User: The target is a protein annotated as RNA polymerase subunit sigma-54, from the Bacteroidota/Chlorobiota group, and the binder is a nanobody. What is the site like?

Target: MSRLRLLVFLLVSLLWLQEAPAQPAGRTLGVGGQVGAPAGVTFKLYRPGTSPLPGYRPDALSVLASWDLGDAFHLHAHLVRERPIPDSPLNYYLGPGAVLGIEGDGLGLGVGGLFGVNFFRERFEVFLELAPRLNLLPATRGHLDAGVGLRYYL

Starting nanobody: QVQLVESGGGSVQAGGSLRLSCAASGVTPSTIRMGWFRQAPGKQREFVAAISLEFGITYYADSVKGRFTITRDNAKNTMYLQMDSLKPEDTAVYYCNALELSGFSAAEHYWGQGTQVTVSS

Folding the sequences together gives this model.
Amino acid sequence: MSRLRLLVFLLVSLLWLQEAPAQPAGRTLGVGGQVGAPAGVTFKLYRPGTSPLPGYRPDALSVLASWDLGDAFHLHAHLVRERPIPDSPLNYYLGPGAVLGIEGDGLGLGVGGLFGVNFFRERFEVFLELAPRLNLLPATRGHLDAGVGLRYYL
Amino acid sequence: QVQLVESGGGSVQAGGSLRLSCAASGVTPSTIRMGWFRQAPGKQREFVAAISLEFGITYYADSVKGRFTITRDNAKNTMYLQMDSLKPEDTAVYYCNALELSGFSAAEHYWGQGTQVTVSS
Repeated sequence: MSRLRLLVFLLVSLLWLQEAPAQPAGRTLGVGGQVGAPAGVTFKLYRPGTSPLPGYRPDALSVLASWDLGDAFHLHAHLVRERPIPDSPLNYYLGPGAVLGIEGDGLGLGVGGLFGVNFFRERFEVFLELAPRLNLLPATRGHLDAGVGLRYYL
Repeated sequence: QVQLVESGGGSVQAGGSLRLSCAASGVTPSTIRMGWFRQAPGKQREFVAAISLEFGITYYADSVKGRFTITRDNAKNTMYLQMDSLKPEDTAVYYCNALELSGFSAAEHYWGQGTQVTVSS
């Protein structure tokens, strides 16, 4: 069986075995990894309390810490709302955020959004994310981040 | 994939100036930095300068700080190295370089063919 057919079979089987799953009850912090552009370590904190955005009530804070062998460190943070997809074990989430980059002796700043789809099974979350942003400092430039990953809820 | 073509090399007297150009094609979101390395005869290739494609942050080797300036024209996908106050020690083949992420935080360098810079005393 080809690797693509095996992957599709495993994904379909996982969806079939799950009823409308949601964030694990009583476990608000997920820790995991992401691969893609960028790759790194991710944290997701449900019910983060007060929001720095007046009138906006996020369901979770999503954080991604990324680095490469070229002395670049990037920190992404987004405040997202999460909703179930009707008739599906999947959820979607979206919200605004920012990116801070430390590259050598320089500093970069961008703002943007995060769009994601996830699937929960027990303490695990599998996710796919797209995050368009506008880098503002040191110069204005558009950028698109994307990745897939896994989080484990503590 | 990134393809790189250098130009602008040549001979100049010490204290003079040259401007190198690197035309890039195939730049993708995974291309994170571009820059210049140089290699003098009998020596290892050494870093000269780089510019971040994501944020535009510049990096310089200590030996060229204050004398060399790297810039990028996003509209033309062309990177420039302005070399001022040139010294005979700057004589080398200068290579344009691109750093591209592949897979999980793995990085690969792509190189041009090089352009000769000769500084006469």

Expert: The site spans several strands and adjoining loops, mixing glycines with hydrophobic and charged side chains. All structures and outcomes here are computed predictions, with no experiment to confirm them. Numbering runs sequentially along each chain and follows no antibody scheme.

User: What does I57Y/Y59K do in the nanobody's CDR2?

Expert: This candidate comes out behind the start in the prediction. I57 originally rests against target E103, G106, L107 and P138, while Y59 hydrogen-bonds to that same glutamate. The candidate has no reliable placement, so its contacts are unknown and neither substitution can be singled out.

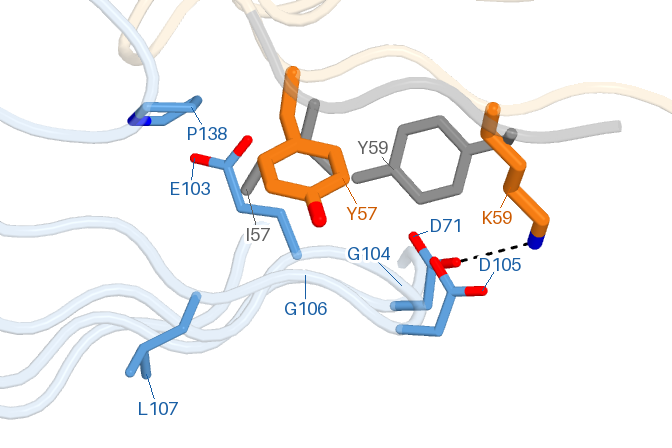
I57Y/Y59K near target E103, L107 and P138, with old side chains gray, new ones orange and target residues blue. The close-ups each come from a single predicted structure, whose polar contacts are dashed; the text follows the consensus of the predictions, so the two can differ.

User: What about E54I/S105L, in CDR2 and CDR3?

Expert: It is expected to be a weaker binder. E54 forms a salt bridge with target R133, while S105 only grazes target A39 and W67. Isoleucine cannot keep that bridge, a possible cause, but the new arrangement is uncertain.

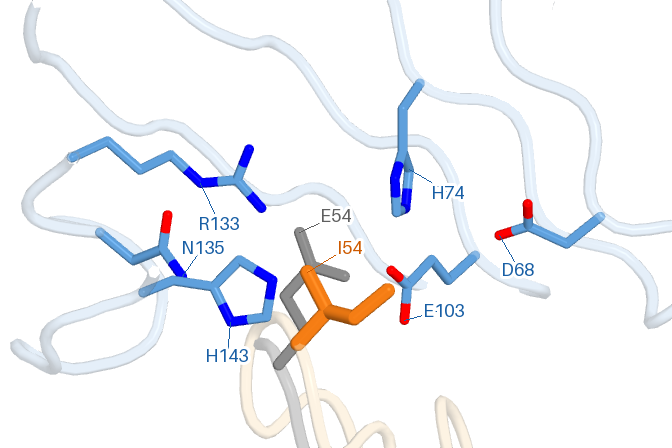
E54I beside target R133, N135 and H143.

User: And F104V in CDR3?

Expert: The prediction is about level, so the starting design stays. Both side chains touch target V35, suggesting that a smaller hydrophobic group suffices.

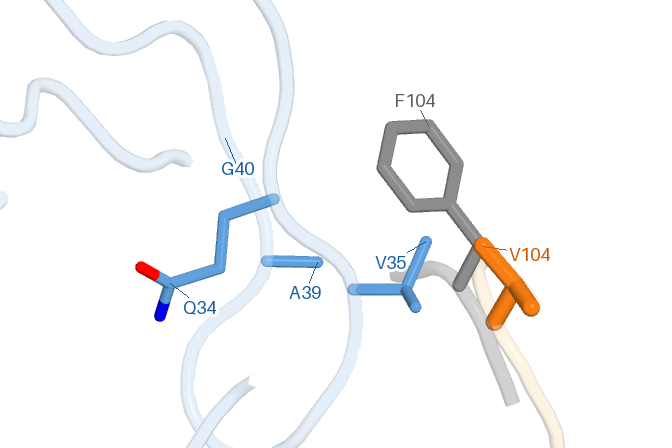
F104V near target V35 and A39.

User: How does E54H/I57Q fare?

Expert: It falls behind in the prediction, without a dependable bound structure. Histidine removes the negative charge facing target R133, and glutamine brings a polar group to the position beside target L107 and P138. Either could hurt.

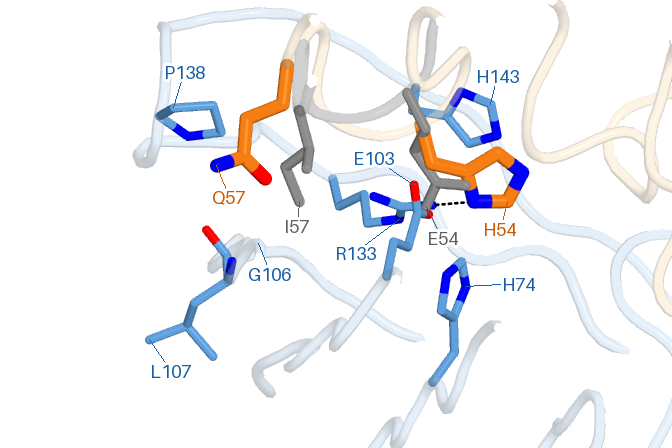
E54H/I57Q among target L107, R133 and P138.

User: What happens with I57V?

Expert: A weaker binder is expected. Valine is just one carbon shorter, yet the nanobody can no longer be placed with confidence. Isoleucine's reach toward target L107 and P138 may matter.

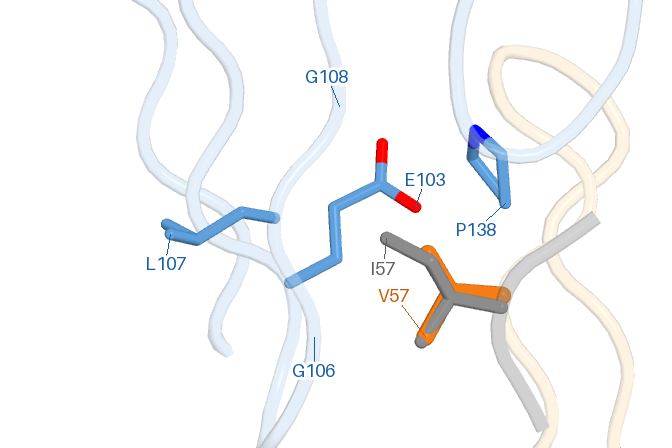
I57V beside target G106, L107 and P138.

User: And F55Y, also in CDR2?

Expert: It comes out behind in the prediction. F55 nestles against target H74, G101, G108, L109, N135 and P138, where the glycines let a ring approach the backbone. Tyrosine's placement is unresolved, but its hydroxyl may lack room or a partner.

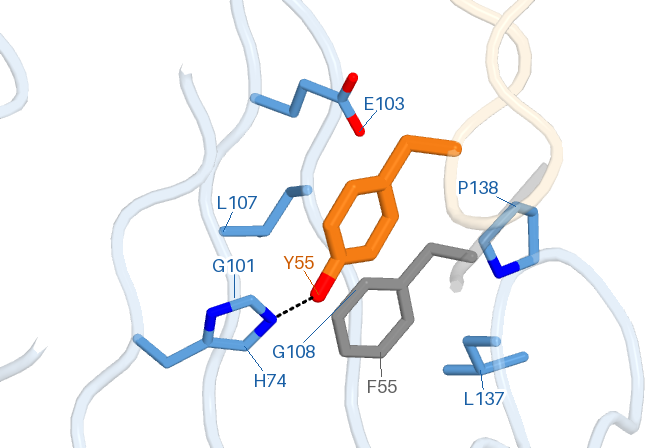
F55Y near target H74, G101 and G108.

User: What does L53W/Y59R do?

Expert: It roughly ties with the start in the prediction and is not kept. Hydrogen bonds from L53 to target R141, through backbone, and from Y59 to target E103 disappear. W53 merely brushes target R141, as R59 does target D71. Binder F55 gains contact with target E103, which may compensate.

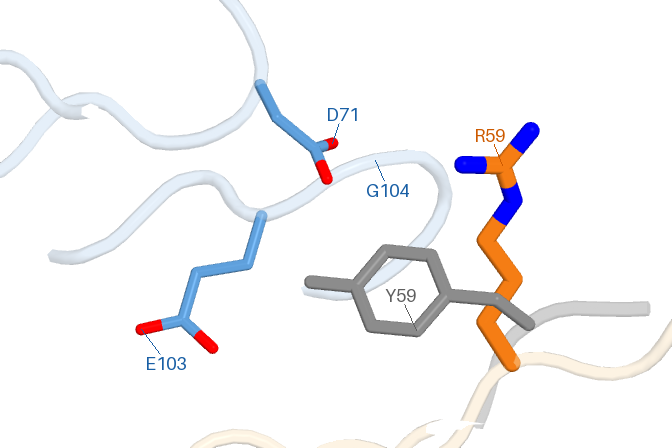
Y59R near target D71 and E103.

User: How about F55M?

Expert: This is expected to be a weaker binder, and no trustworthy complex emerges. Methionine is hydrophobic but flexible, so it may poorly replace a flat ring over target G101 and G108. Together with the tyrosine result, this suggests a preference for a plain aromatic ring.

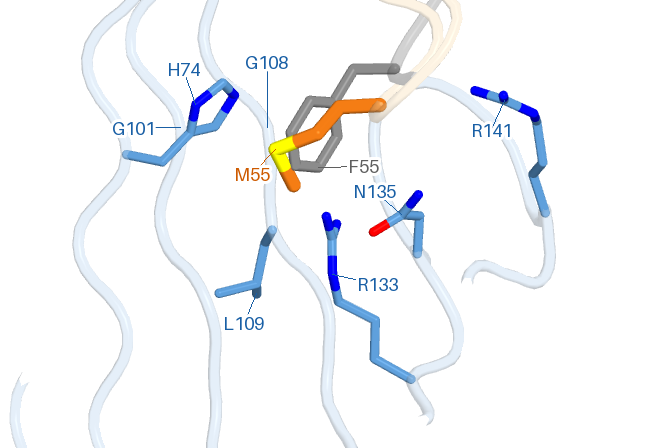
F55M near target H74, G101 and G108.

User: And I57Y alone?

Expert: The prediction puts it behind, even with binder Y59 intact. Its contacts are uncertain, but tyrosine may be too bulky for isoleucine's place against target L107 and P138.

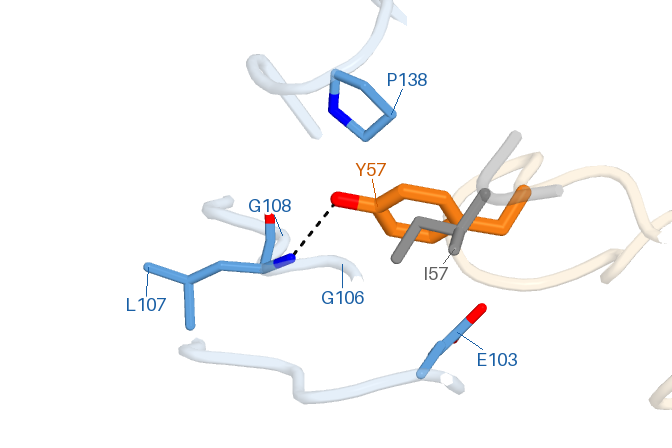
I57Y beside target E103, L107 and P138.

User: What comes of R33T/Y59A?

Expert: It is expected to bind more weakly. R33, in CDR1, hydrogen-bonds to the backbone of target G70, and Y59 to target E103. The shorter replacements probably forfeit both bonds, though there is no reliable structure to check.

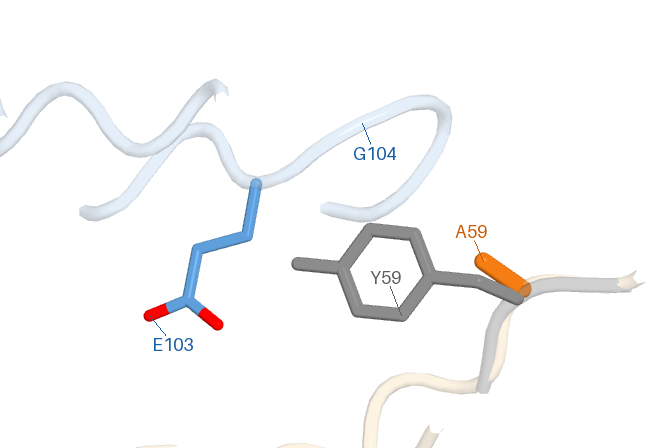
Y59A laid onto the earlier design's pose, near target E103 and G104.

User: What about P29L in CDR1?

Expert: It comes out ahead in the prediction and becomes the best design so far. Proline makes no consistent contact, whereas leucine reaches target L144, a hydrophobic pairing that plausibly explains the gain. Elsewhere, binder F55 adds contact with target V99, and binder E54 meets target H74 but loses its salt bridge to target R133.

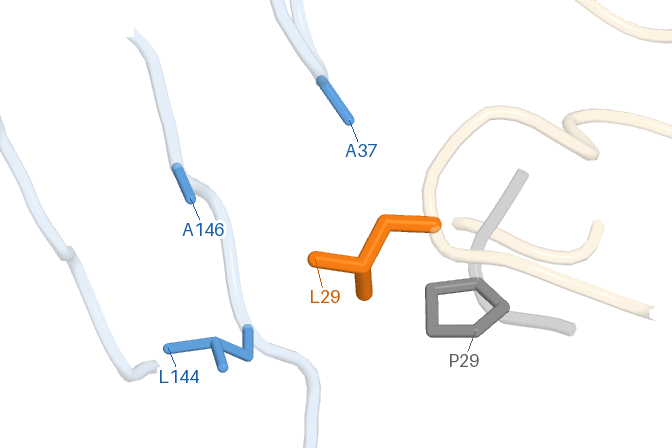
P29L near target A37, L144 and A146.

User: With L29 in place, what does L53D/I57S do?

Expert: A much weaker binder is expected, with no settled placement. L53's hydrogen bond to target R141 involves backbone, so aspartate need not break it, while serine probably gives up I57's hydrophobic packing. Their shares of the loss cannot be separated.

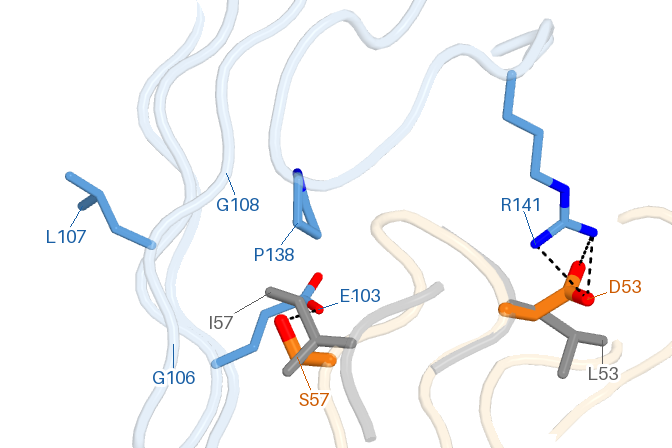
L53D/I57S near target L107, P138 and R141.

User: And G56Q in CDR2?

Expert: It lands behind the best design so far in the prediction. G56 only skims target P138 and R141. Glutamine's contacts cannot be established, leaving the loss unexplained.

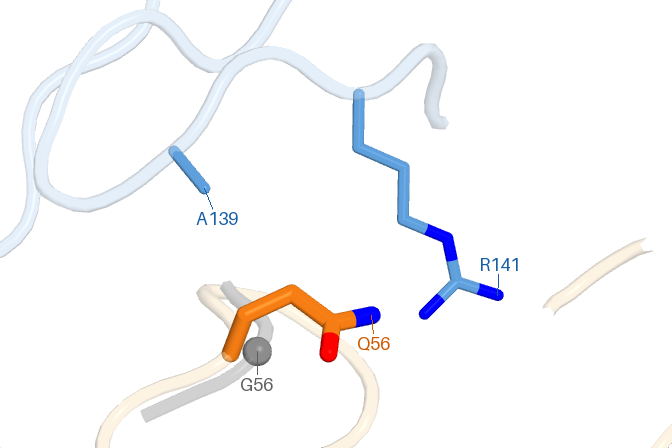
G56Q beside target A139 and R141.

User: How does L29Y/I57Y fare?

Expert: It comes out far behind in the prediction, with an uncertain bound position. Larger rings replace the aliphatic side chains meeting target L144 and L107. I57Y is already unfavorable alone, so L29Y's part is unclear.

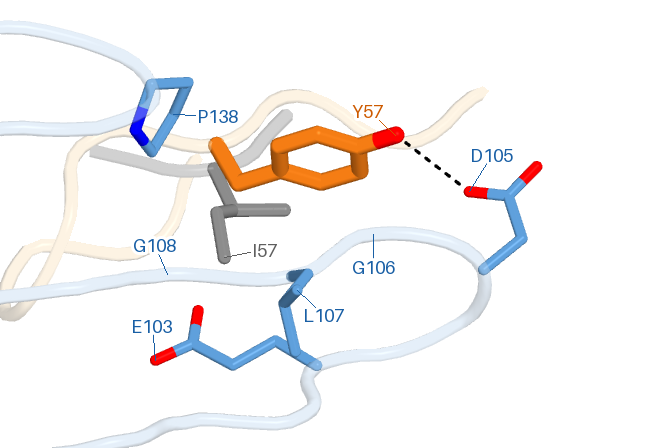
I57Y near target G106, L107 and P138.

User: What about G56D?

Expert: It is expected to be a much stronger binder and is carried forward with L29. Where glycine hardly reaches, aspartate lies against target R141 and forms a salt bridge. Binder framework residue R72 also gains contact with that arginine, although binder R33 loses a bridge to target D68. Since glutamine fares poorly here, the negative charge probably matters more than simply adding a side chain.

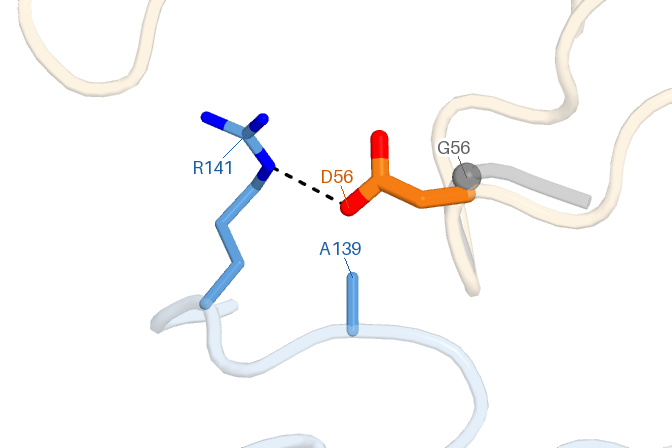
G56D beside target A139 and R141.

User: And I32R/S105G, in CDR1 and CDR3?

Expert: This candidate moves ahead in the prediction, and both substitutions are kept. I32 simply touches target D68, whereas arginine pairs with its charge and leans on target L69. Position 105 loses a faint contact with that leucine. Binder E54 also regains its bridge to target R133 and hydrogen-bonds to target H143. The new charge pair is a plausible contributor, but neither substitution is tested alone.

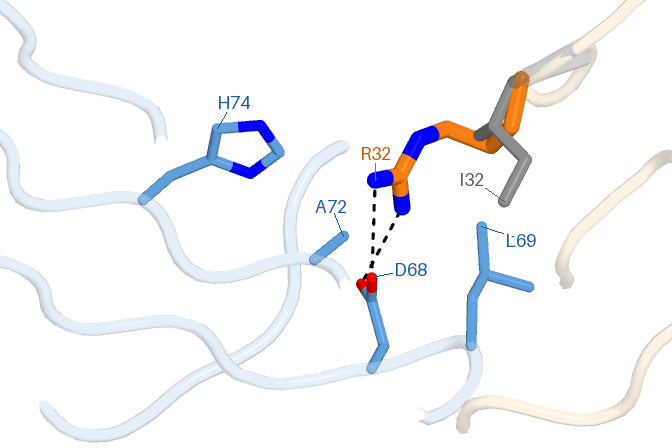
I32R near target D68 and L69.

User: What does L29F/Y59Q do?

Expert: It is expected to be a weaker binder than the best design so far. Phenylalanine still meets target L144, but glutamine loses Y59's hydrogen bond and packing with target E103 and only grazes target D71. Binder R33 and L99 also lose contact with target L69. Either substitution may contribute.

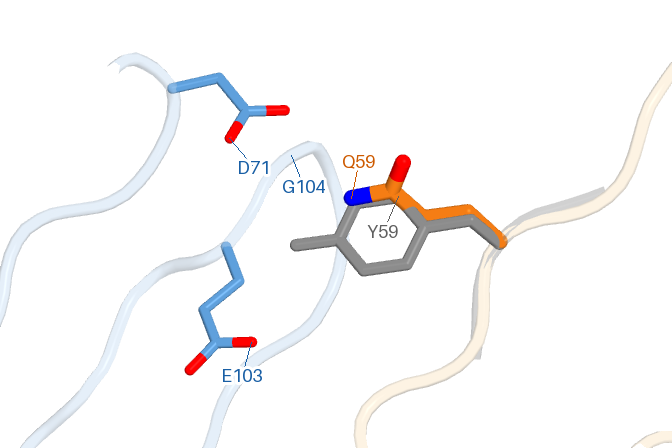
Y59Q near target D71 and E103.

User: And R33L?

Expert: The prediction places it far behind. In the best design so far, R33 forms a salt bridge with target D71 and rests on target L69; leucine holds no steady contact. Binder R32 and L99 also part from target L69, suggesting that R33 supports the surrounding interface.

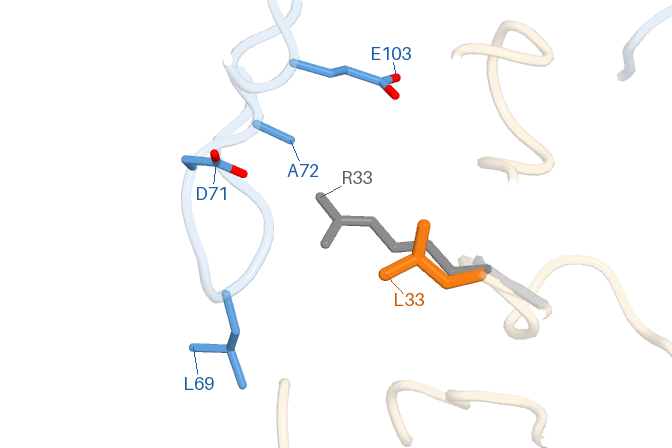
R33L near target L69 and D71.

User: Which design is best overall?

Expert: The one carrying P29L/I32R/G56D/S105G, which is expected to be a much stronger binder than the start and has a confidently modelled interface.

Final nanobody: QVQLVESGGGSVQAGGSLRLSCAASGVTLSTRRMGWFRQAPGKQREFVAAISLEFDITYYADSVKGRFTITRDNAKNTMYLQMDSLKPEDTAVYYCNALELSGFGAAEHYWGQGTQVTVSS

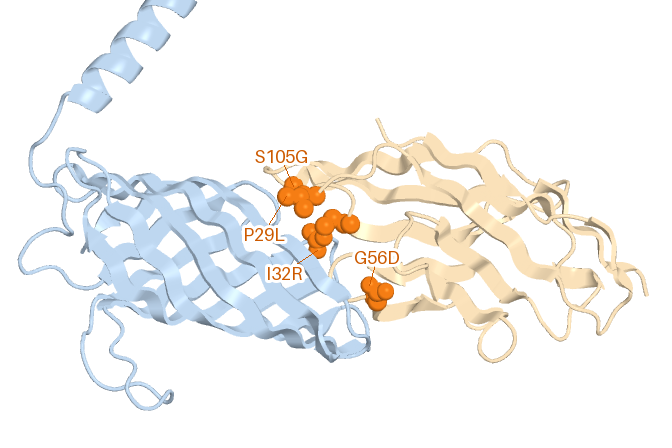
The whole final complex, with the target pale blue, the binder pale orange and side chains that differ from the start as orange spheres.

User: What does this target want from a binder?

Expert: The predictions favor a closely fitted CDR2: phenylalanine at 55 over target G101 and G108, and isoleucine at 57 against target L107 and P138. Around it they favor complementary charges, with binder E54 and D56 facing target R133 and R141, and binder R32 and R33 facing target D68 and D71. Of these, only D56 and R33 are supported by single substitutions. Leucine at 29 adds hydrophobic contact with target L144. Tyrosine at 59 suits target E103, though one candidate holds level without it, and position 104 accepts phenylalanine or valine.

The predictions argue against tyrosine or methionine at 55, valine or tyrosine at 57, glutamine at 56 and leucine at 33.